# Designing a minibinder for a DUF2262 protein

The target is a DUF2262 domain-containing protein from Bacteroidota.

Target sequence: MDKFKNLKLEDDVVTGKYNYYDGEVDVEFDLEEDDTEMDDFSELISDANNWIENLTQENLNELKTKIAKELTDSAYSDSDYKPTEKDYKDLENELTLTDVRFFPDQVISLVFKAKKEYPDMDIYCQIDNEFQVEDLFVE

Starting binder: RSRFEEELSALAERLANPDEYRVVMRAVREELGGEDLPPFEDLSEEQQEEFLEALERYVEEQEARRRAQ

Structure prediction before any mutation:
Amino acid sequence: MDKFKNLKLEDDVVTGKYNYYDGEVDVEFDLEEDDTEMDDFSELISDANNWIENLTQENLNELKTKIAKELTDSAYSDSDYKPTEKDYKDLENELTLTDVRFFPDQVISLVFKAKKEYPDMDIYCQIDNEFQVEDLFVE
Amino acid sequence: RSRFEEELSALAERLANPDEYRVVMRAVREELGGEDLPPFEDLSEEQQEEFLEALERYVEEQEARRRAQ
């Protein structure tokens, strides 16, 4: 019942793949510790296997709506321009999940691309187990 | 990476933060075709050149605005 494929430990991080609907996303397991062994990740991977069932399209789409709203409001916060529904929807519709990163204490980071509006950057959304956004940034 | 993608990255470094990046990128895209314009990496070489020329103009405008304040 392991939903993650090609798990490999490199430089204290376990990486792998997850089939997400019609696509594939990268997964990463990071204990934030040095000198790790694969067996150290067993609990983190097990918890992620249980959690990943909650990453439905419905939950992801709700998160994309929130991400698009927060990033759009931030970008125009110092402007006389008021974002339109089109401004929000254009970003929301382009957000593409590329990575899911699992950390201790039920911290999950979702990584998105938006190739039209942020062509050379990644969008990082840190959530808890219940999809509550704890941090959102672009790099 | 293509030379156009390297030039995009170089121009992007001149923007102060991701918020300014979003505003500038959206302005360039609206000038050249709006939502129907493909992502930069999928544009023809001619379109990529037009994109980079527009991008540089908007970047220079942002730099000038920052100096005036």

Every structure here, and every gain, loss or lack of change in binding, is a computational estimate rather than a measurement.

## Design 1: Arg26His, Glu35Phe, Pro39Ile

Problem. The template, meaning the best design so far, is initially the starting binder. Its helical Arg26 forms salt bridges with target Asp87, Asp90 and Glu117. In the following loop, Glu35 pairs with target Lys86, and Pro39 touches Lys115 and Lys116. Should this design be considered a predicted gain-of-binding variant?

Solution. No, it is predicted to lose binding. His26 reaches only Glu117, Phe35 trades its salt bridge for packing, and Ile39 keeps proline's partners. Lost charge pairing is the likely cost.

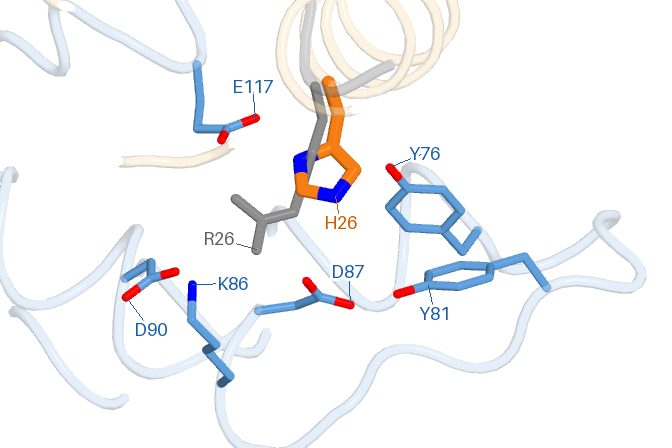
Arg26His near target Asp87, Asp90 and Glu117, with the old side chain gray, the new one orange and target residues blue. The close-ups each come from a single predicted structure, whose polar contacts are dashed; the text follows the consensus of the predictions, so the two can differ.

## Design 2: Pro18Asp, Asp19Met, Arg22Thr

Problem. In the binder's second helix, Pro18 touches target Met121 and Val138, Asp19 hydrogen-bonds to Ser74, and Arg22 lies against Thr72, Ala75, Leu91, Glu117 and Tyr118. True or false: predicted binding changes very little from the template.

Solution. False; predicted binding deteriorates sharply. Asp18 finds no steady partner, while Met19 and Thr22 touch only Ala75. Threonine is probably too short to fill arginine's pocket.

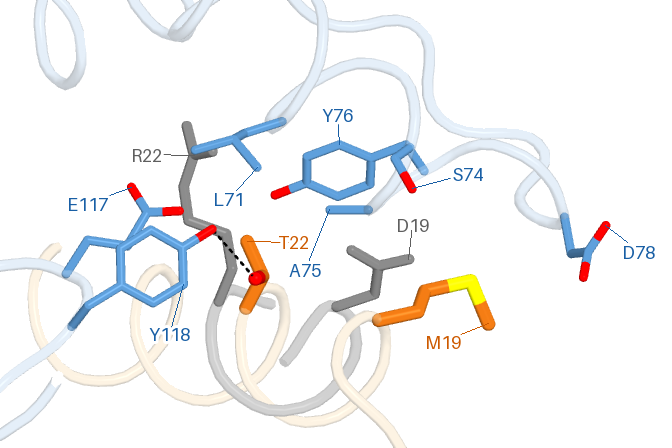
Arg22Thr and Asp19Met near target Ser74, Ala75 and Tyr118.

## Design 3: Asp19Asn, Arg22Tyr, Arg29Met

Problem. Binder Asp19 bonds to target Ser74, Arg22 pairs with Glu117, and Arg29 sits beside the like-charged Lys116. Explain whether the design gains or loses modelled affinity.

Solution. It loses modelled affinity. Asn19 still bonds to Ser74 and Met29 removes the repulsion, but Tyr22 gives up the salt bridge and the Leu91 contact, which may outweigh that relief.

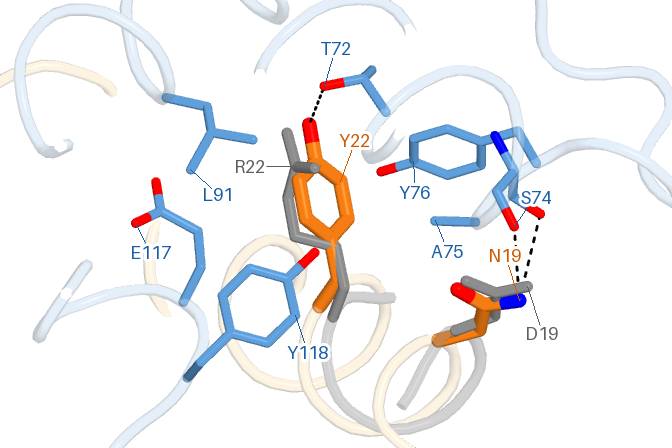
Arg22Tyr and Asp19Asn near target Ser74, Leu91 and Glu117.

## Design 4: Ser9His, Arg29Trp, Glu30Trp

Problem. Ser9, in the binder's first helix, hydrogen-bonds to target Asp120. Arg29 rests on Lys116, and Glu30 grazes Lys86. Is this a predicted gain-of-binding variant?

Solution. No, the predicted loss is large. The tryptophans contact those lysines, but His9 loses the Asp120 bond, and binder Glu35 and Pro39 lose contacts. The bulky rings may displace the binder's loop.

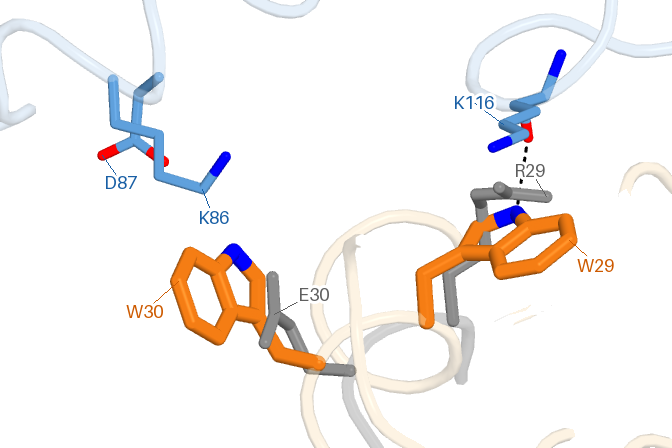
Arg29Trp and Glu30Trp near target Lys86 and Lys116.

## Design 5: Val23Thr, Arg29Lys, Pro39Val

Problem. Binder Val23 packs against target Ala75 and Tyr76, Arg29 against Lys116, and Pro39 against Lys115 and Lys116. True or false: computed binding stays about the same.

Solution. False; computed binding deteriorates greatly, and no reliable complex emerges. A hydroxyl at a nonpolar contact or a looser loop could be responsible, but there are no trustworthy contacts to check.

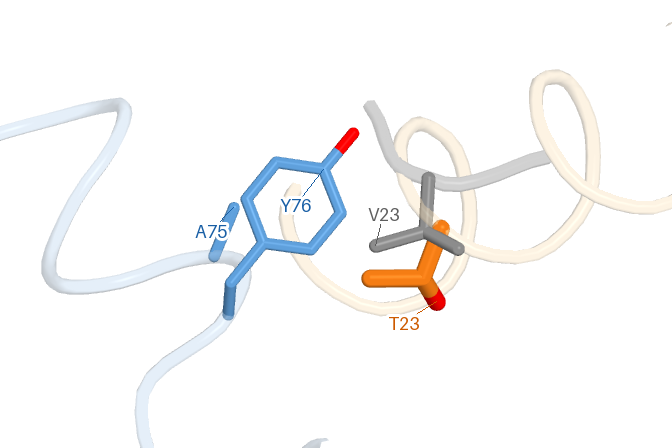
Val23Thr beside target Ala75 and Tyr76.

## Design 6: Asp19Glu, Tyr21Arg, Phe40Trp

Problem. Binder Asp19 bonds to target Ser74, Tyr21 lies across Tyr118, Pro119 and Met121, and loop residue Phe40 brushes Lys115. Explain whether predicted affinity rises or falls.

Solution. Predicted affinity falls steeply. Glu19 keeps the Ser74 bond, and Arg21 bonds to the Pro119 backbone but leaves Tyr118. Trp40 settles on Lys115 and Lys116 while binder Glu35 and Pro39 lose contacts, again suggesting a disturbed loop.

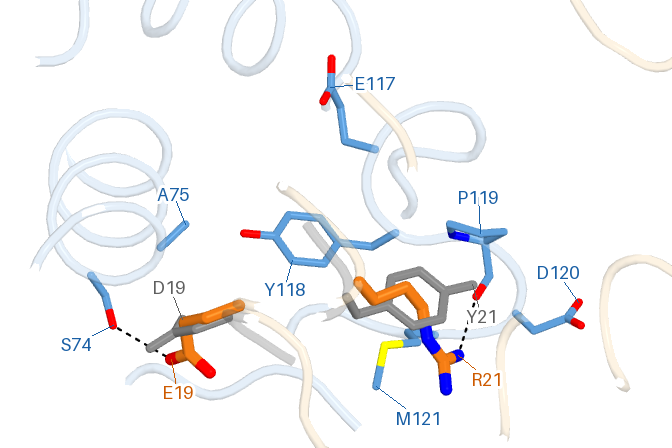
Tyr21Arg and Asp19Glu near target Ser74, Pro119 and Met121.

## Design 7: Tyr21His, Arg26Gln, Glu35Leu

Problem. Binder Tyr21 covers target Tyr118, Pro119 and Met121, while Arg26 and Glu35 make salt bridges. Should this design count as a computed gain of binding?

Solution. No, it loses much computed binding. His21 touches only Met121, Gln26 merely hydrogen-bonds to Asp87, and Leu35 has no lasting contact. Packing and charge pairing probably suffer together.

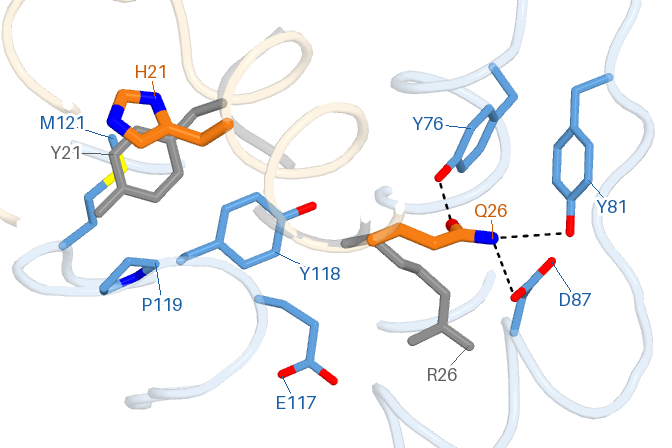
Arg26Gln and Tyr21His near target Asp87, Glu117 and Met121.

## Design 8: Arg22Tyr, Met25Ile, Arg26Glu

Problem. Both binder arginines pair with target Glu117, Arg26 also with Asp87 and Asp90, and Met25 rests on Glu117 and Pro119. True or false: predicted binding hardly differs from the template's.

Solution. False; predicted binding drops heavily, leaving no dependable binding arrangement. Glu26 would face acidic residues, so repulsion is a plausible cause.

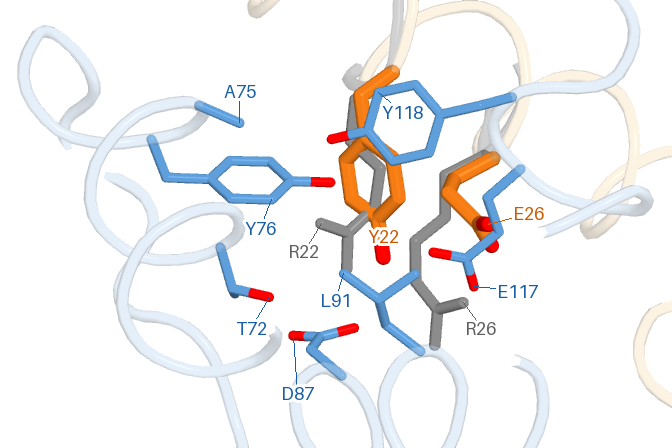
Arg22Tyr and Arg26Glu laid onto the template's pose, near target Asp87 and Glu117.

## Design 9: Phe4Leu, Arg22Phe, Tyr58Arg

Problem. Binder Phe4 and Tyr58, in the first and third helices, make no steady target contact. Arg22 occupies its pocket, bonding to target Thr72, Asp87 and Glu117. Explain whether the design gains or loses expected affinity.

Solution. It gains expected affinity and becomes the template, with all three substitutions carried forward. Phe22 packs against Ala75, Tyr76, Leu91, Glu117 and Tyr118, and binder Arg26 takes over the bond to the Asp87 backbone. A nonpolar ring seems to suit this pocket, although Leu4 and Arg58, still off the interface, could contribute indirectly.

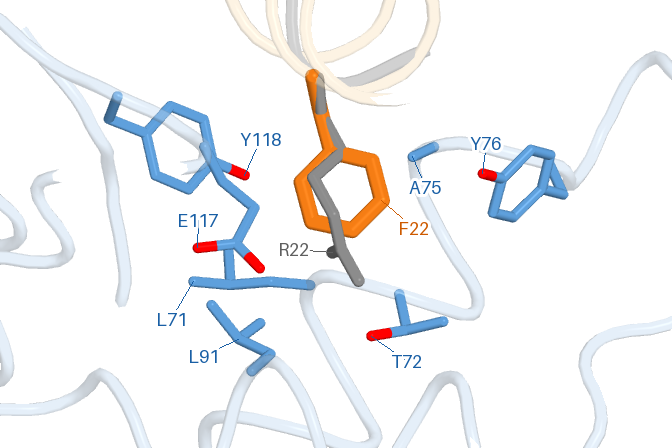
Arg22Phe among target Ala75, Tyr76, Leu91 and Tyr118.

## Design 10: Ala12Gln, Phe22Trp, Glu41Asp

Problem. Binder Ala12 has no steady partner, Phe22 reaches target Leu91, and loop residue Glu41 pairs with Lys115. Is this a predicted gain-of-binding variant?

Solution. No, it is predicted to lose binding. Gln12 only grazes Asp120 and Met121, Trp22 misses Leu91, and Asp41 loses Lys115. Tryptophan may fit less deeply, and aspartate may be too short.

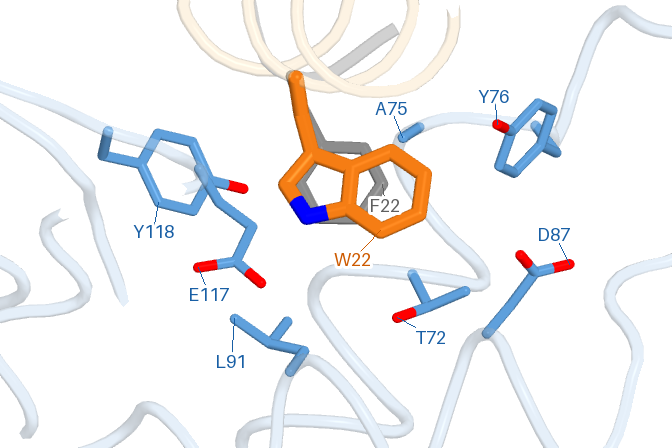
Phe22Trp near target Thr72, Tyr76 and Leu91.

## Design 11: Asp19Ala, Met25Ala, Glu41Asn

Problem. Binder Asp19 bonds to target Ser74, Met25 touches Glu117 and Pro119, and Glu41 pairs with Lys115. True or false: modelled binding changes very little.

Solution. False; modelled binding deteriorates. Ala19 touches only Ala75, while Ala25 and Asn41 lose steady contact. These shorter side chains probably give up useful interactions without replacing them.

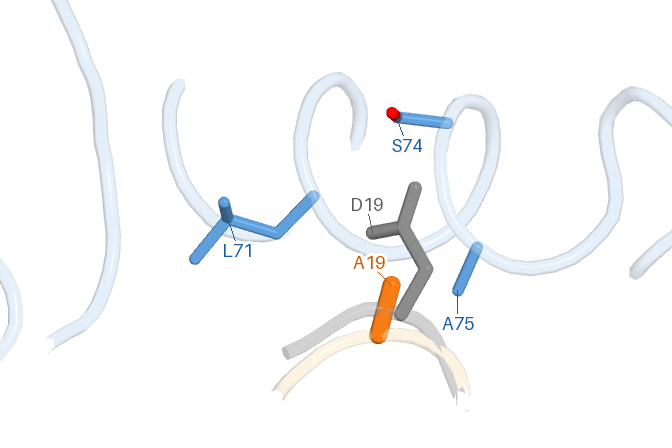
Asp19Ala beside target Ser74 and Ala75.

## Design 12: Ala12Pro, Asp19Val, Leu37Ile

Problem. Binder Ala12 sits in the first helix without a steady target contact, Asp19 bonds to target Ser74, and Leu37 skims Lys116. Explain whether predicted affinity is gained or lost.

Solution. Much predicted affinity is lost. Val19 cannot hydrogen-bond through its side chain, and Ile37 still only skims Lys116. Pro12 touches Met121 but may distort its helix, consistent with binder Ser9 losing its bond to Asp120.

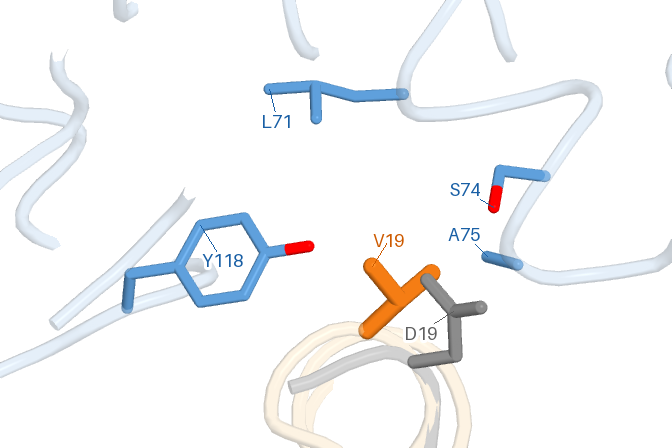
Asp19Val beside target Ser74 and Ala75.

## Design 13: Tyr21Phe, Phe22Tyr, Arg29His

Problem. Binder Tyr21 hydrogen-bonds to the target's Asp120 backbone, Phe22 reaches Leu91, and Arg29 adjoins Lys116. Should this be considered a computed gain-of-binding variant?

Solution. No, it loses computed binding. His29 still touches Lys116, but Phe21 keeps only Pro119 and Met121, and Tyr22 bonds to Thr72 while again missing Leu91. The hydroxyl may be useful at position 21 and awkward at 22.

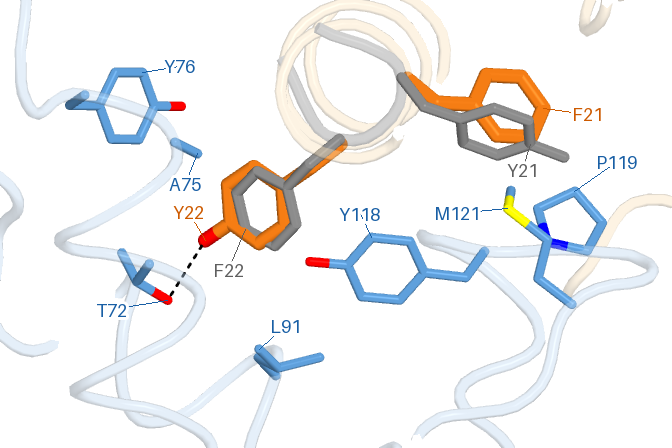
Phe22Tyr and Tyr21Phe near target Thr72, Leu91 and Pro119.

## Design 14: Tyr21Asp, Phe22Ile, Met25Gln

Problem. Binder Tyr21, Phe22 and Met25 together cover the target loop from Glu117 to Met121. True or false: expected binding is nearly unchanged.

Solution. False; expected binding deteriorates severely, and the model cannot place the binder with confidence. Removing both rings probably strips central packing, and Asp21 would lie near the target's acidic Glu117 and Asp120.

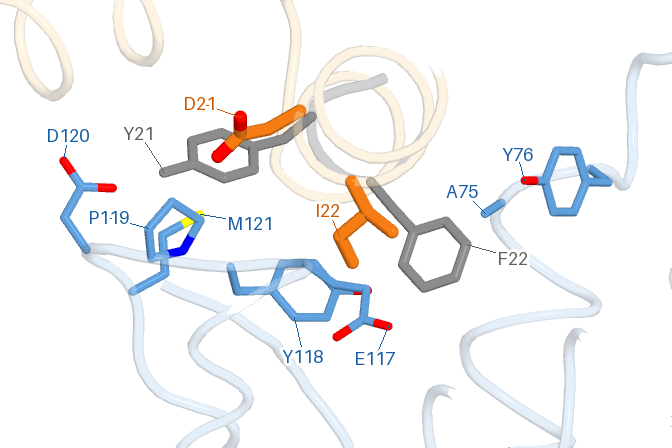
Phe22Ile and Tyr21Asp laid onto the template's pose, near target Glu117, Tyr118 and Asp120.

## Design 15: Tyr21Arg, Leu37Gly, Gln47Glu

Problem. Binder Tyr21 spans target Glu117 to Met121, Leu37 skims Lys116, and Gln47, in the third helix, has no steady target contact. Explain whether the design gains or loses predicted affinity.

Solution. It gains predicted affinity and becomes the template, keeping all three substitutions. Arg21 packs against Tyr118, Pro119 and Met121 and bonds to the Pro119 backbone. Gly37 bonds to Lys116 through its own backbone, binder Asp36 pairs with Lys86, and Glu47 stays off the interface. Glycine may let the loop settle better. Since Tyr21Arg also appears in the unsuccessful design 6, its value probably depends on the accompanying changes.

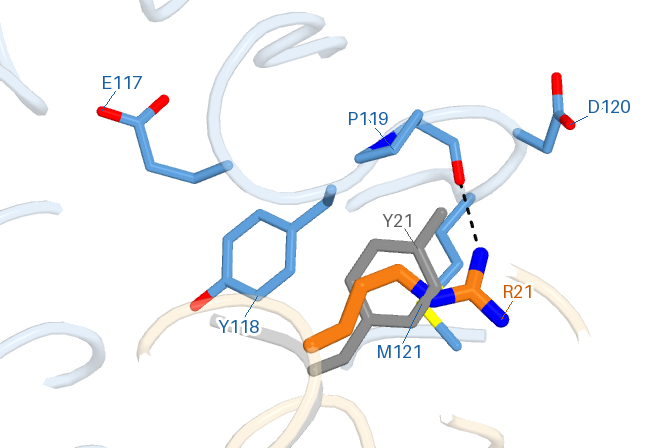
Tyr21Arg near target Tyr118, Pro119 and Met121.

## Design 16: Ser9Ala, Arg21Tyr, Gly37Tyr

Problem. Binder Ser9, Arg21 and Gly37 hydrogen-bond to target Asp120, Pro119 and Lys116, respectively. Is this a predicted gain-of-binding variant?

Solution. No, it is predicted to lose binding. Tyr21 packs broadly, but none of the new residues keeps those bonds, and binder Asp36 lets go of Lys86. These losses likely outweigh the packing.

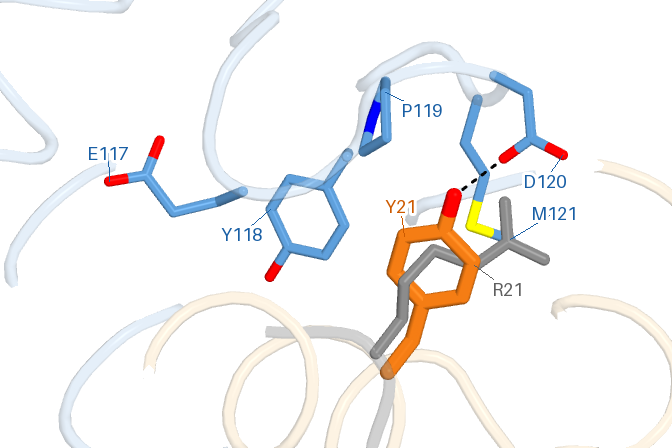
Arg21Tyr near target Glu117, Pro119 and Met121.

## What the target wants

Design 15 is the best overall, with a confidently modelled interface and better predicted binding than the start. It carries Phe4Leu, Tyr21Arg, Arg22Phe, Leu37Gly, Gln47Glu and Tyr58Arg.

Final binder: RSRLEEELSALAERLANPDERFVVMRAVREELGGEDGPPFEDLSEEEQEEFLEALERRVEEQEARRRAQ

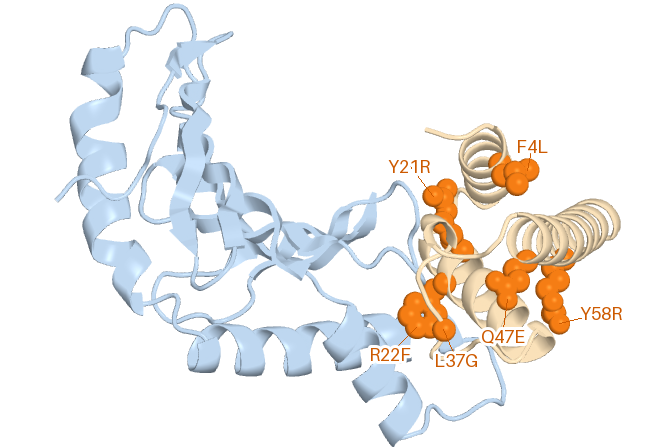
The final complex, with the target pale blue, the binder pale orange and side chains that differ from the start as orange spheres.

Because substitutions always come in groups, each position's preference is an inference. The predictions favor an interface carried by the binder's second helix: phenylalanine at 22 in the pocket lined by target Tyr76, Leu91 and Tyr118, a long side chain able to pack and donate a hydrogen bond at 21, and arginine at 26 facing target Asp87 and Glu117. Binder Pro18, Val23 and Met25 add nonpolar packing, while Ser9 and Asp19 supply hydrogen bonds.

In the binder's loop, the predictions favor glycine at 37 and acidic residues at 35, 36 and 41, facing target Lys86 and Lys115. They disfavor small side chains at 21 or 22, tyrosine or tryptophan in place of Phe22, loss of the positive charge at 26, proline within the first helix, and added bulk in or beside the loop.